Designing a minibinder against protein acetyllysine N-acetyltransferase

The target is protein acetyllysine N-acetyltransferase: MHQLLAQLEDSGSLHHLLTQNVDGRHQRAGSNRVVDLHGRLDEVVCLDCGARTSRAEMQDRLETQNPDWAYEVKQIAPDGDVDLERVDYARFQLVACDRCGGVLKPDVVFFGENVPKPRVEFALARLREADALLVVGSSLMVYSGFRFARAAQAAGLPIVIFNRGQTRADDLAQFKLEQDVGTSLTALTQALTRP

The starting binder is: MNLKALGYTLEEQIKIILGKASFKKNGENIDDLDEVVRRYDEDPERINAGLKIFIIVDEMTEEDLLRDVKKDFILAPYYKKFHLQ

Every structure and binding effect described here is predicted by computation, and none has been measured.

Would K70->T + K80->M in the binder be a gain or a loss for binding? Neither, by prediction. In the binder's fourth helix, K70 makes a backbone hydrogen bond with target V82, which threonine only grazes. In the fifth helix, methionine keeps K80's contact with target Y89 and adds L84. The starting design remains the reference, the best so far, on which each candidate is built.

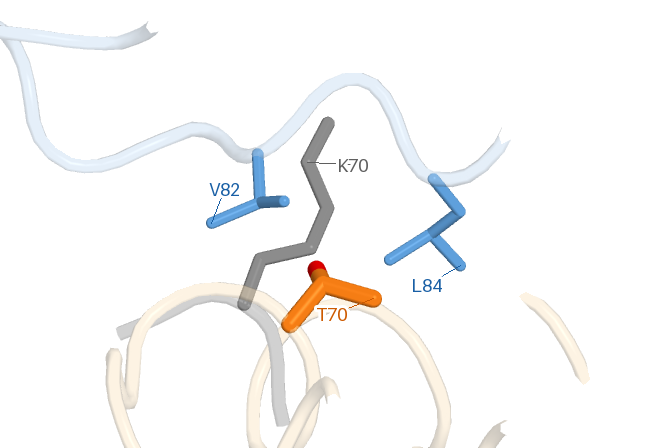
K70->T near target V82 and L84, with the old side chain gray, the new one orange and target residues blue. Throughout, dashed lines are the polar contacts of just the one model drawn; some don't hold up in repeat predictions, and the text doesn't count them.

Which bin does I56->V belong in: stronger binder, weaker binder or no change? No change is predicted. Position 56 lies in the binder's strand, which pairs with target strands on both sides. The shorter valine loses target F148 but keeps the packing against L18 and L133 and the backbone bonds to L134 and V136, which may be enough. The reference keeps isoleucine.

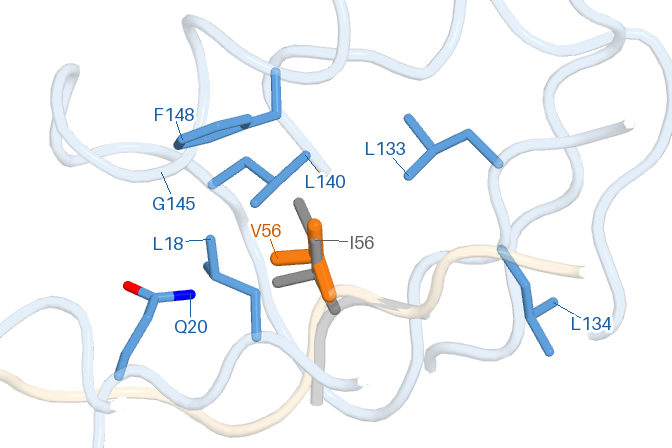
I56->V among target L18, L133, L134 and F148.

What verdict would you give F54->L + Y78->F? Neutral; computed binding is flat. Leucine in the strand gives up target H16 and L133 while still meeting L18, R126 and L127. In the fifth helix, phenylalanine lacks the hydroxyl that bonds to the backbone of target L104, and it also loses L62, but most packing survives. Neither replacement is carried forward.

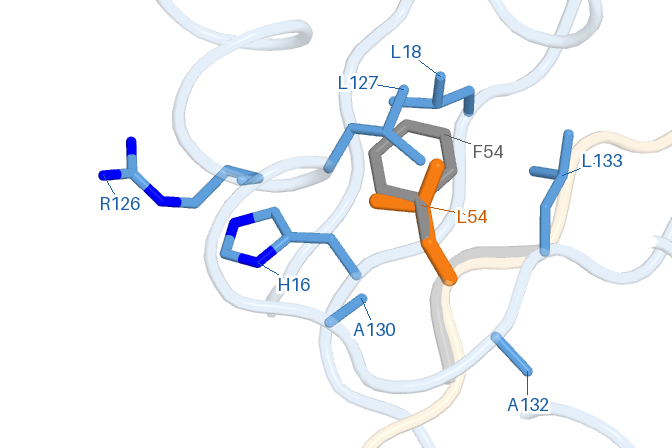
F54->L among target H16, L18, R126, L127 and L133.

Could V57->Y give the binder a tighter hold? No, the modelled hold stays similar. Valine at the strand's end touches target M1, L17, T19, H26 and V136. The bulkier tyrosine keeps H26 and V136 and reaches L5, but drops the others along with a backbone bond to Q20. The ring seems to be accommodated without benefit, and valine stays.

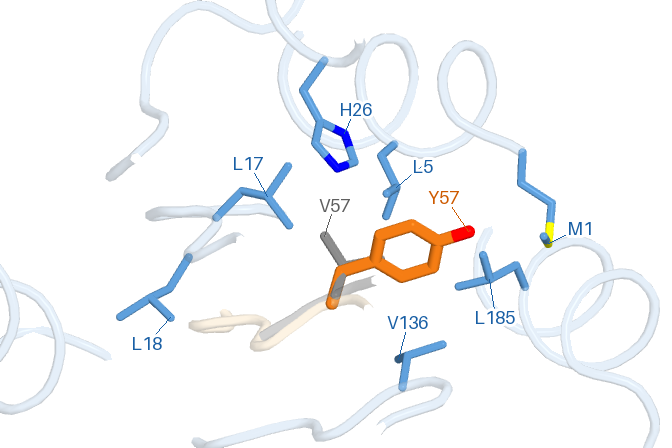
V57->Y with target M1, L5, L17, H26 and V136.

Does the M60->G candidate gain or lose affinity compared with the reference? Neither; predicted affinity is conserved. Methionine, in the loop after the binder's strand, rests against target Q20. Glycine has no side chain and only skims that area, while neighbouring binder E59 picks up target S138. The methionine apparently contributes little, though it remains in the reference.

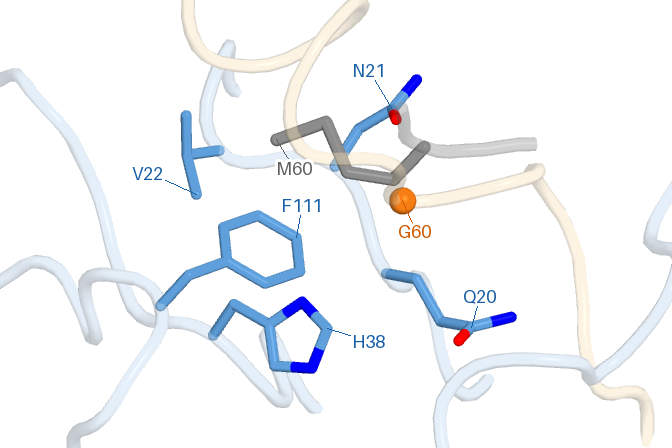
M60->G near target Q20, N21, H38 and F111.

How does L75->H alter the way the binder recognises the target? Predicted recognition is unchanged. Leucine in the fifth helix touches target P106. Histidine keeps that contact, adds L41 and R55, and hydrogen-bonds to the L41 backbone. However, binder K70 and F73 lose their hydrogen bonds to target V82 and W69, possibly offsetting the additions. Leucine is retained.

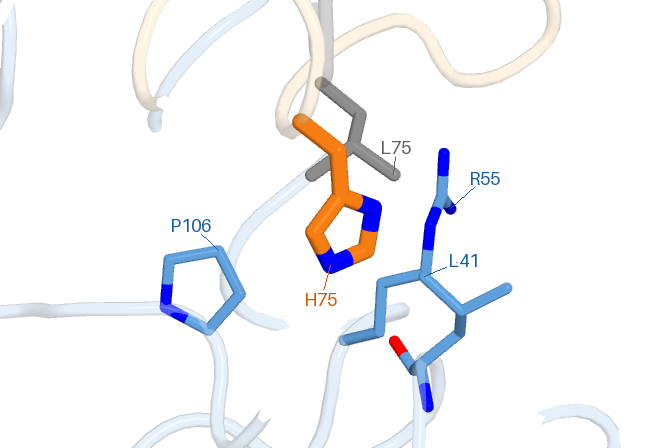
L75->H beside target L41, R55 and P106.

Would I74->D be a gain or a loss for binding? Neither one is predicted. This fifth-helix isoleucine lies against target Q59, L62 and F92. Aspartate exchanges the nonpolar contacts for hydrogen bonds to Q59 and W69, while binder K70, F73 and P77 lose interactions nearby. The site appears to offer both polar and oily partners, and the reference stands.

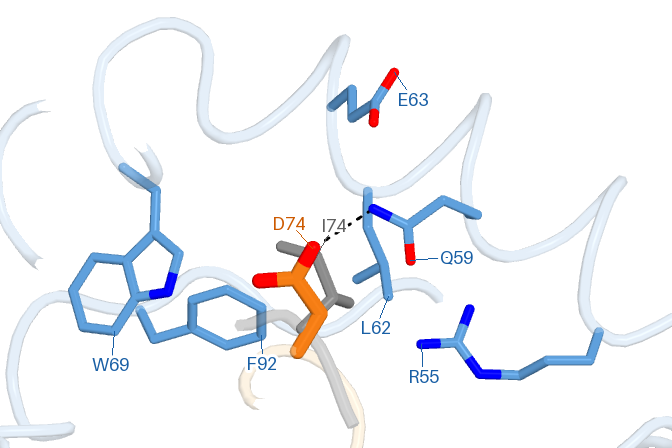
I74->D among target Q59, L62, W69 and F92.

Where would you sort L51->T + P77->W: stronger, weaker or no change? No change, as computed. Just before the strand, threonine largely gives up leucine's contact with target D131. In the fifth helix, tryptophan keeps target Y89 but trades proline's W69 and F92 for V87 and L94. Binder K71 also gains a salt bridge to target D81. Both replacements are left behind.

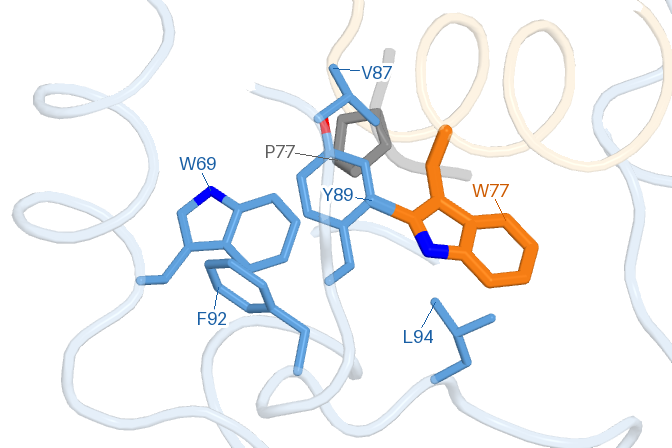
P77->W with target W69, V87, Y89, F92 and L94.

What is your verdict on I74->T? Neutral; expected binding is flat. Threonine hydrogen-bonds to target R55 and Q59 and lets go of L62 and F92. As with aspartate, polar bonds seem to stand in for nonpolar packing without surpassing it. The reference keeps I74.

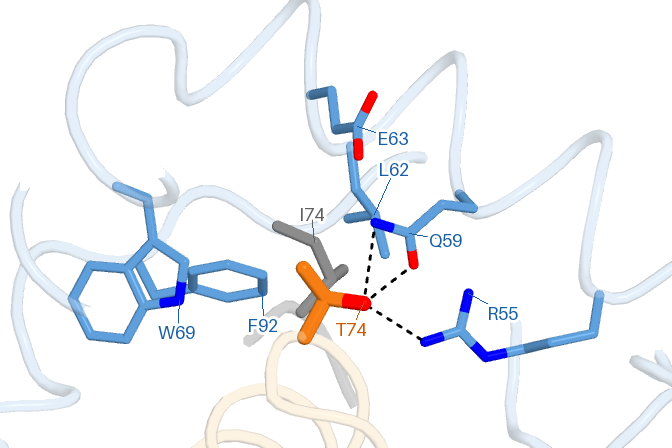
I74->T among target R55, Q59, L62 and F92.

Could K80->L tighten the hold on the target? No, the predicted hold is much the same. Like methionine earlier, leucine keeps lysine's contact with target Y89 and adds L84, while binder L75 now reaches target L41. Extra nonpolar contact here seems to count for little, and lysine stays.

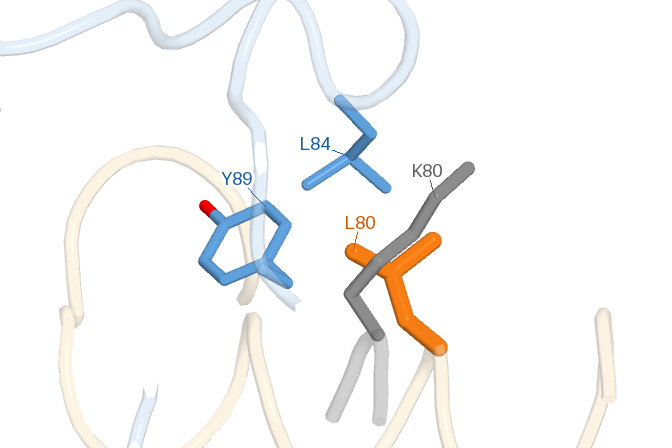
K80->L beside target L84 and Y89.

Does E45->L gain or lose affinity against the reference? Neither; modelled affinity is conserved. Glutamate in the binder's third helix touches P195 at the very end of the target chain, and leucine does the same. With no new partner for the oily side chain, there is little sign that charge matters here. The reference is unaltered.

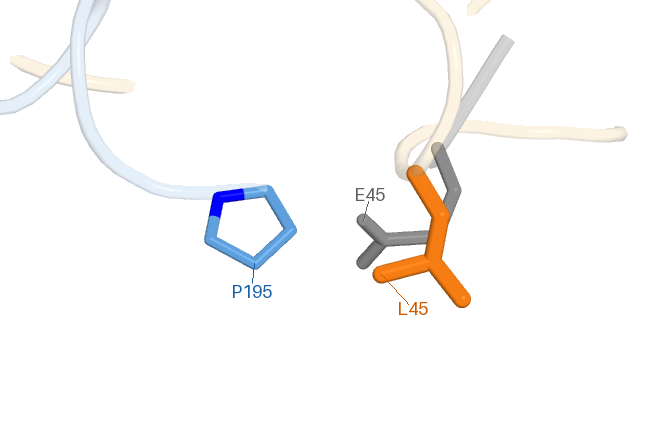
E45->L next to target P195.

How does A21->K + I56->M alter recognition of the target? Predicted recognition worsens greatly. Alanine in the first helix lies loosely by target D131, A132 and P158; lysine merely brushes D131 and forms no salt bridge. Methionine keeps isoleucine's strand contacts and adds target G145. Meanwhile binder L10 and I14 lose target A187, and binder E11 loses target Q190. Lysine may unsettle the helix, or methionine may suit the strand less than beta-branched isoleucine and valine, but the blame cannot be assigned. Neither is kept.

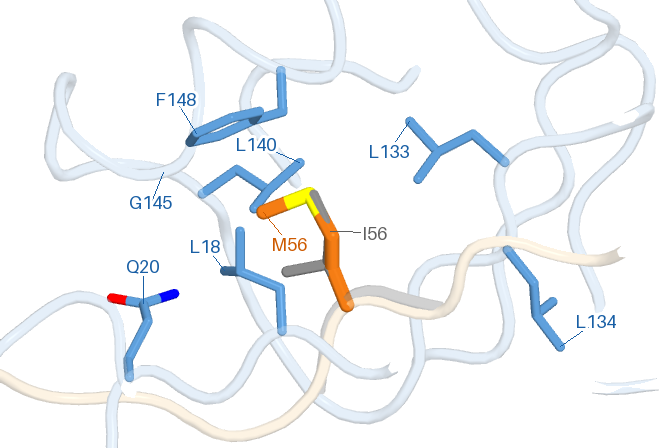
I56->M among target L18, L133, G145 and F148.

Would L10->I be a gain or a loss for binding? A predicted gain. Leucine in the first helix touches target L177 and A187, whereas isoleucine touches only L177, so the local contacts do not explain the result. Small shifts elsewhere may help, since binder Q13, F73 and L75 now pack against target F175, W69 and L41, respectively. This candidate becomes the reference.

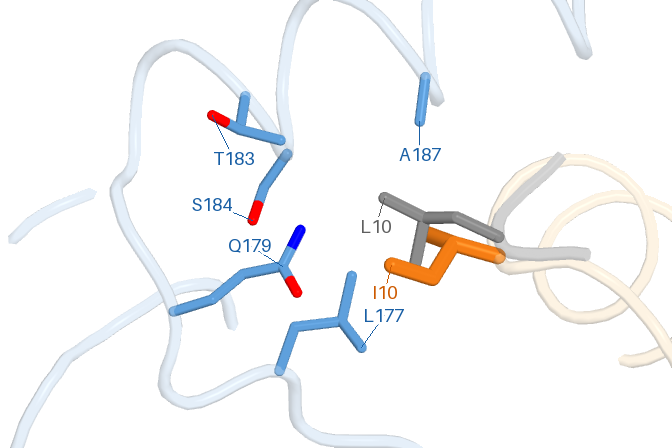
L10->I near target L177, Q179, S184 and A187.

Which bin takes A21->I: stronger, weaker or no change? Stronger binder, by prediction. Alanine hardly reaches target D131 and P158, while isoleucine settles against both and against A132, plausibly filling spare room. Binder M1 and L3 also meet target F175, with M1 forming a backbone bond to target Q174, although binder I10 and E11 lose contacts. I21 joins I10 in the reference.

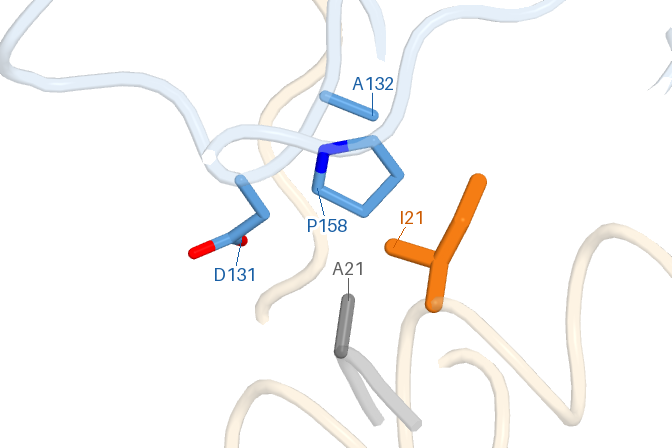
A21->I beside target D131, A132 and P158.

What verdict does Y79->F deserve? Neutral; computed binding is level. Either ring, projecting from the fifth helix, lies against target F110, which suggests that the hydroxyl adds little. The reference keeps tyrosine.

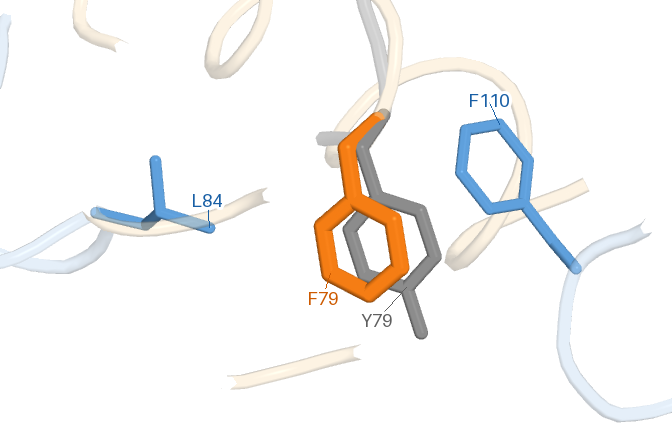
Y79->F with target L84 and F110.

Could D68->I + P77->I give a tighter hold? Yes, a tighter hold is predicted. In the fourth helix, aspartate scarcely meets target L41, whereas isoleucine gives that leucine a nonpolar partner. At position 77, isoleucine keeps proline's contacts with target W69, Y89 and F92 and restores a backbone amide hydrogen, which might steady the helix. Binder E59 also gains a hydrogen bond to target S138. Either replacement could be responsible, and both enter the reference.

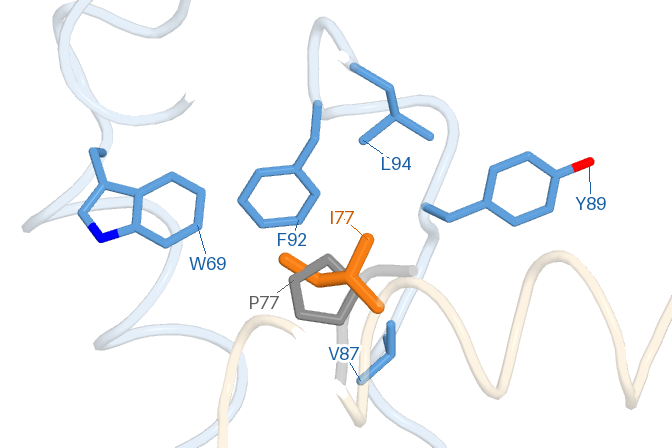
P77->I among target W69, Y89 and F92.

On this updated reference, does Y79->F gain or lose affinity? Neither; predicted affinity is conserved. Both rings touch target L84 and F110, and a distant new backbone bond between binder M1 and target K176 brings no evident benefit. The hydroxyl again looks dispensable, but the reference stays as it is.

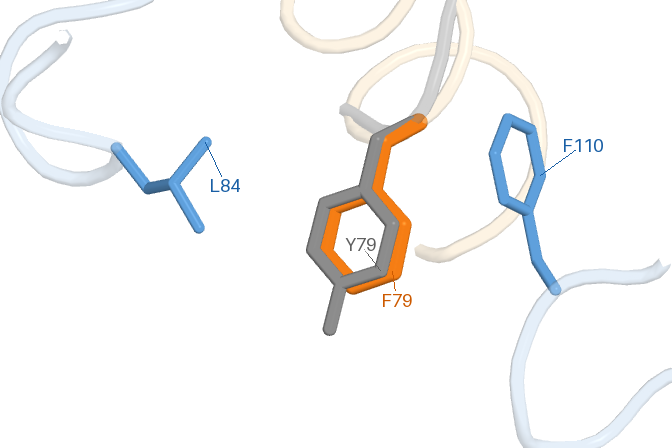
Y79->F beside target L84 and F110.

How does I14->M + F73->L change the way the binder recognises the target? Modelled recognition is unchanged. In the first helix, methionine keeps target A187 and L188 and adds F162 and S184, while binder I10 and Q13 lose contacts. In the fifth, leucine keeps target V73 and V82 and exchanges A77 for W69 and I76. Packing seems simply redistributed, and neither replacement is adopted.

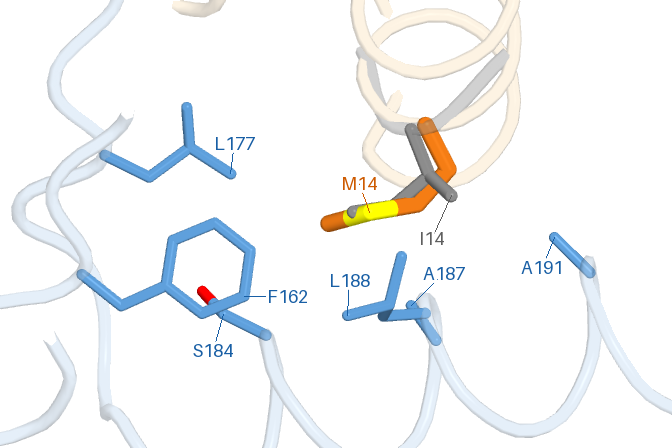
I14->M among target F162, S184, A187 and L188.

The best design of the series carries L10->I + A21->I + D68->I + P77->I. It is predicted to bind far better than the start, and its interface is modelled with confidence.

Its sequence is: MNLKALGYTIEEQIKIILGKISFKKNGENIDDLDEVVRRYDEDPERINAGLKIFIIVDEMTEEDLLRIVKKDFILAIYYKKFHLQ

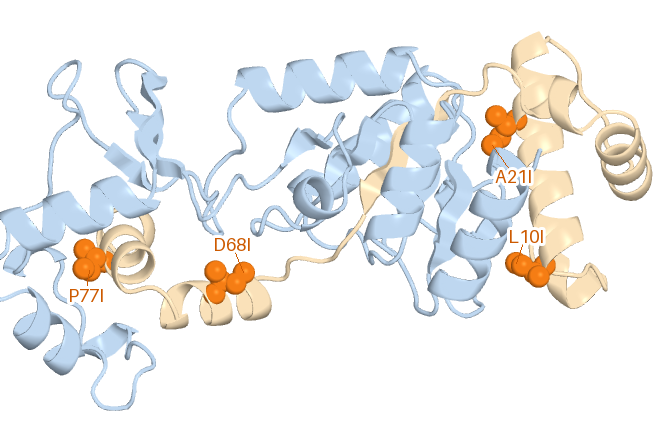
The whole final complex, with the target pale blue, the binder pale orange and the side chains that differ from the start as orange spheres.

What, then, does this target want from a binder? The predictions favour a central strand, binder K52 to V57, whose backbone pairs with the target strands around L18 and L134 and whose positions 54 to 57 carry hydrophobic side chains. Just beyond it, binder D58 hydrogen-bonds to target T19, N21 and H26, though no candidate tests its importance.

Around that core, the predictions favour branched nonpolar side chains on the helices: isoleucine at binder 10 near target A187, at 21 against target A132 and P158, and, as a pair, at 68 against target L41 and 77 against target W69, Y89 and F92. Binder position 79 takes either aromatic ring tried, 74 tolerates small polar residues, and 45 and 80 gain nothing from the oily replacements tried. The combination to avoid is lysine at 21 with methionine at 56, and an added contact alone is no reason to expect tighter binding.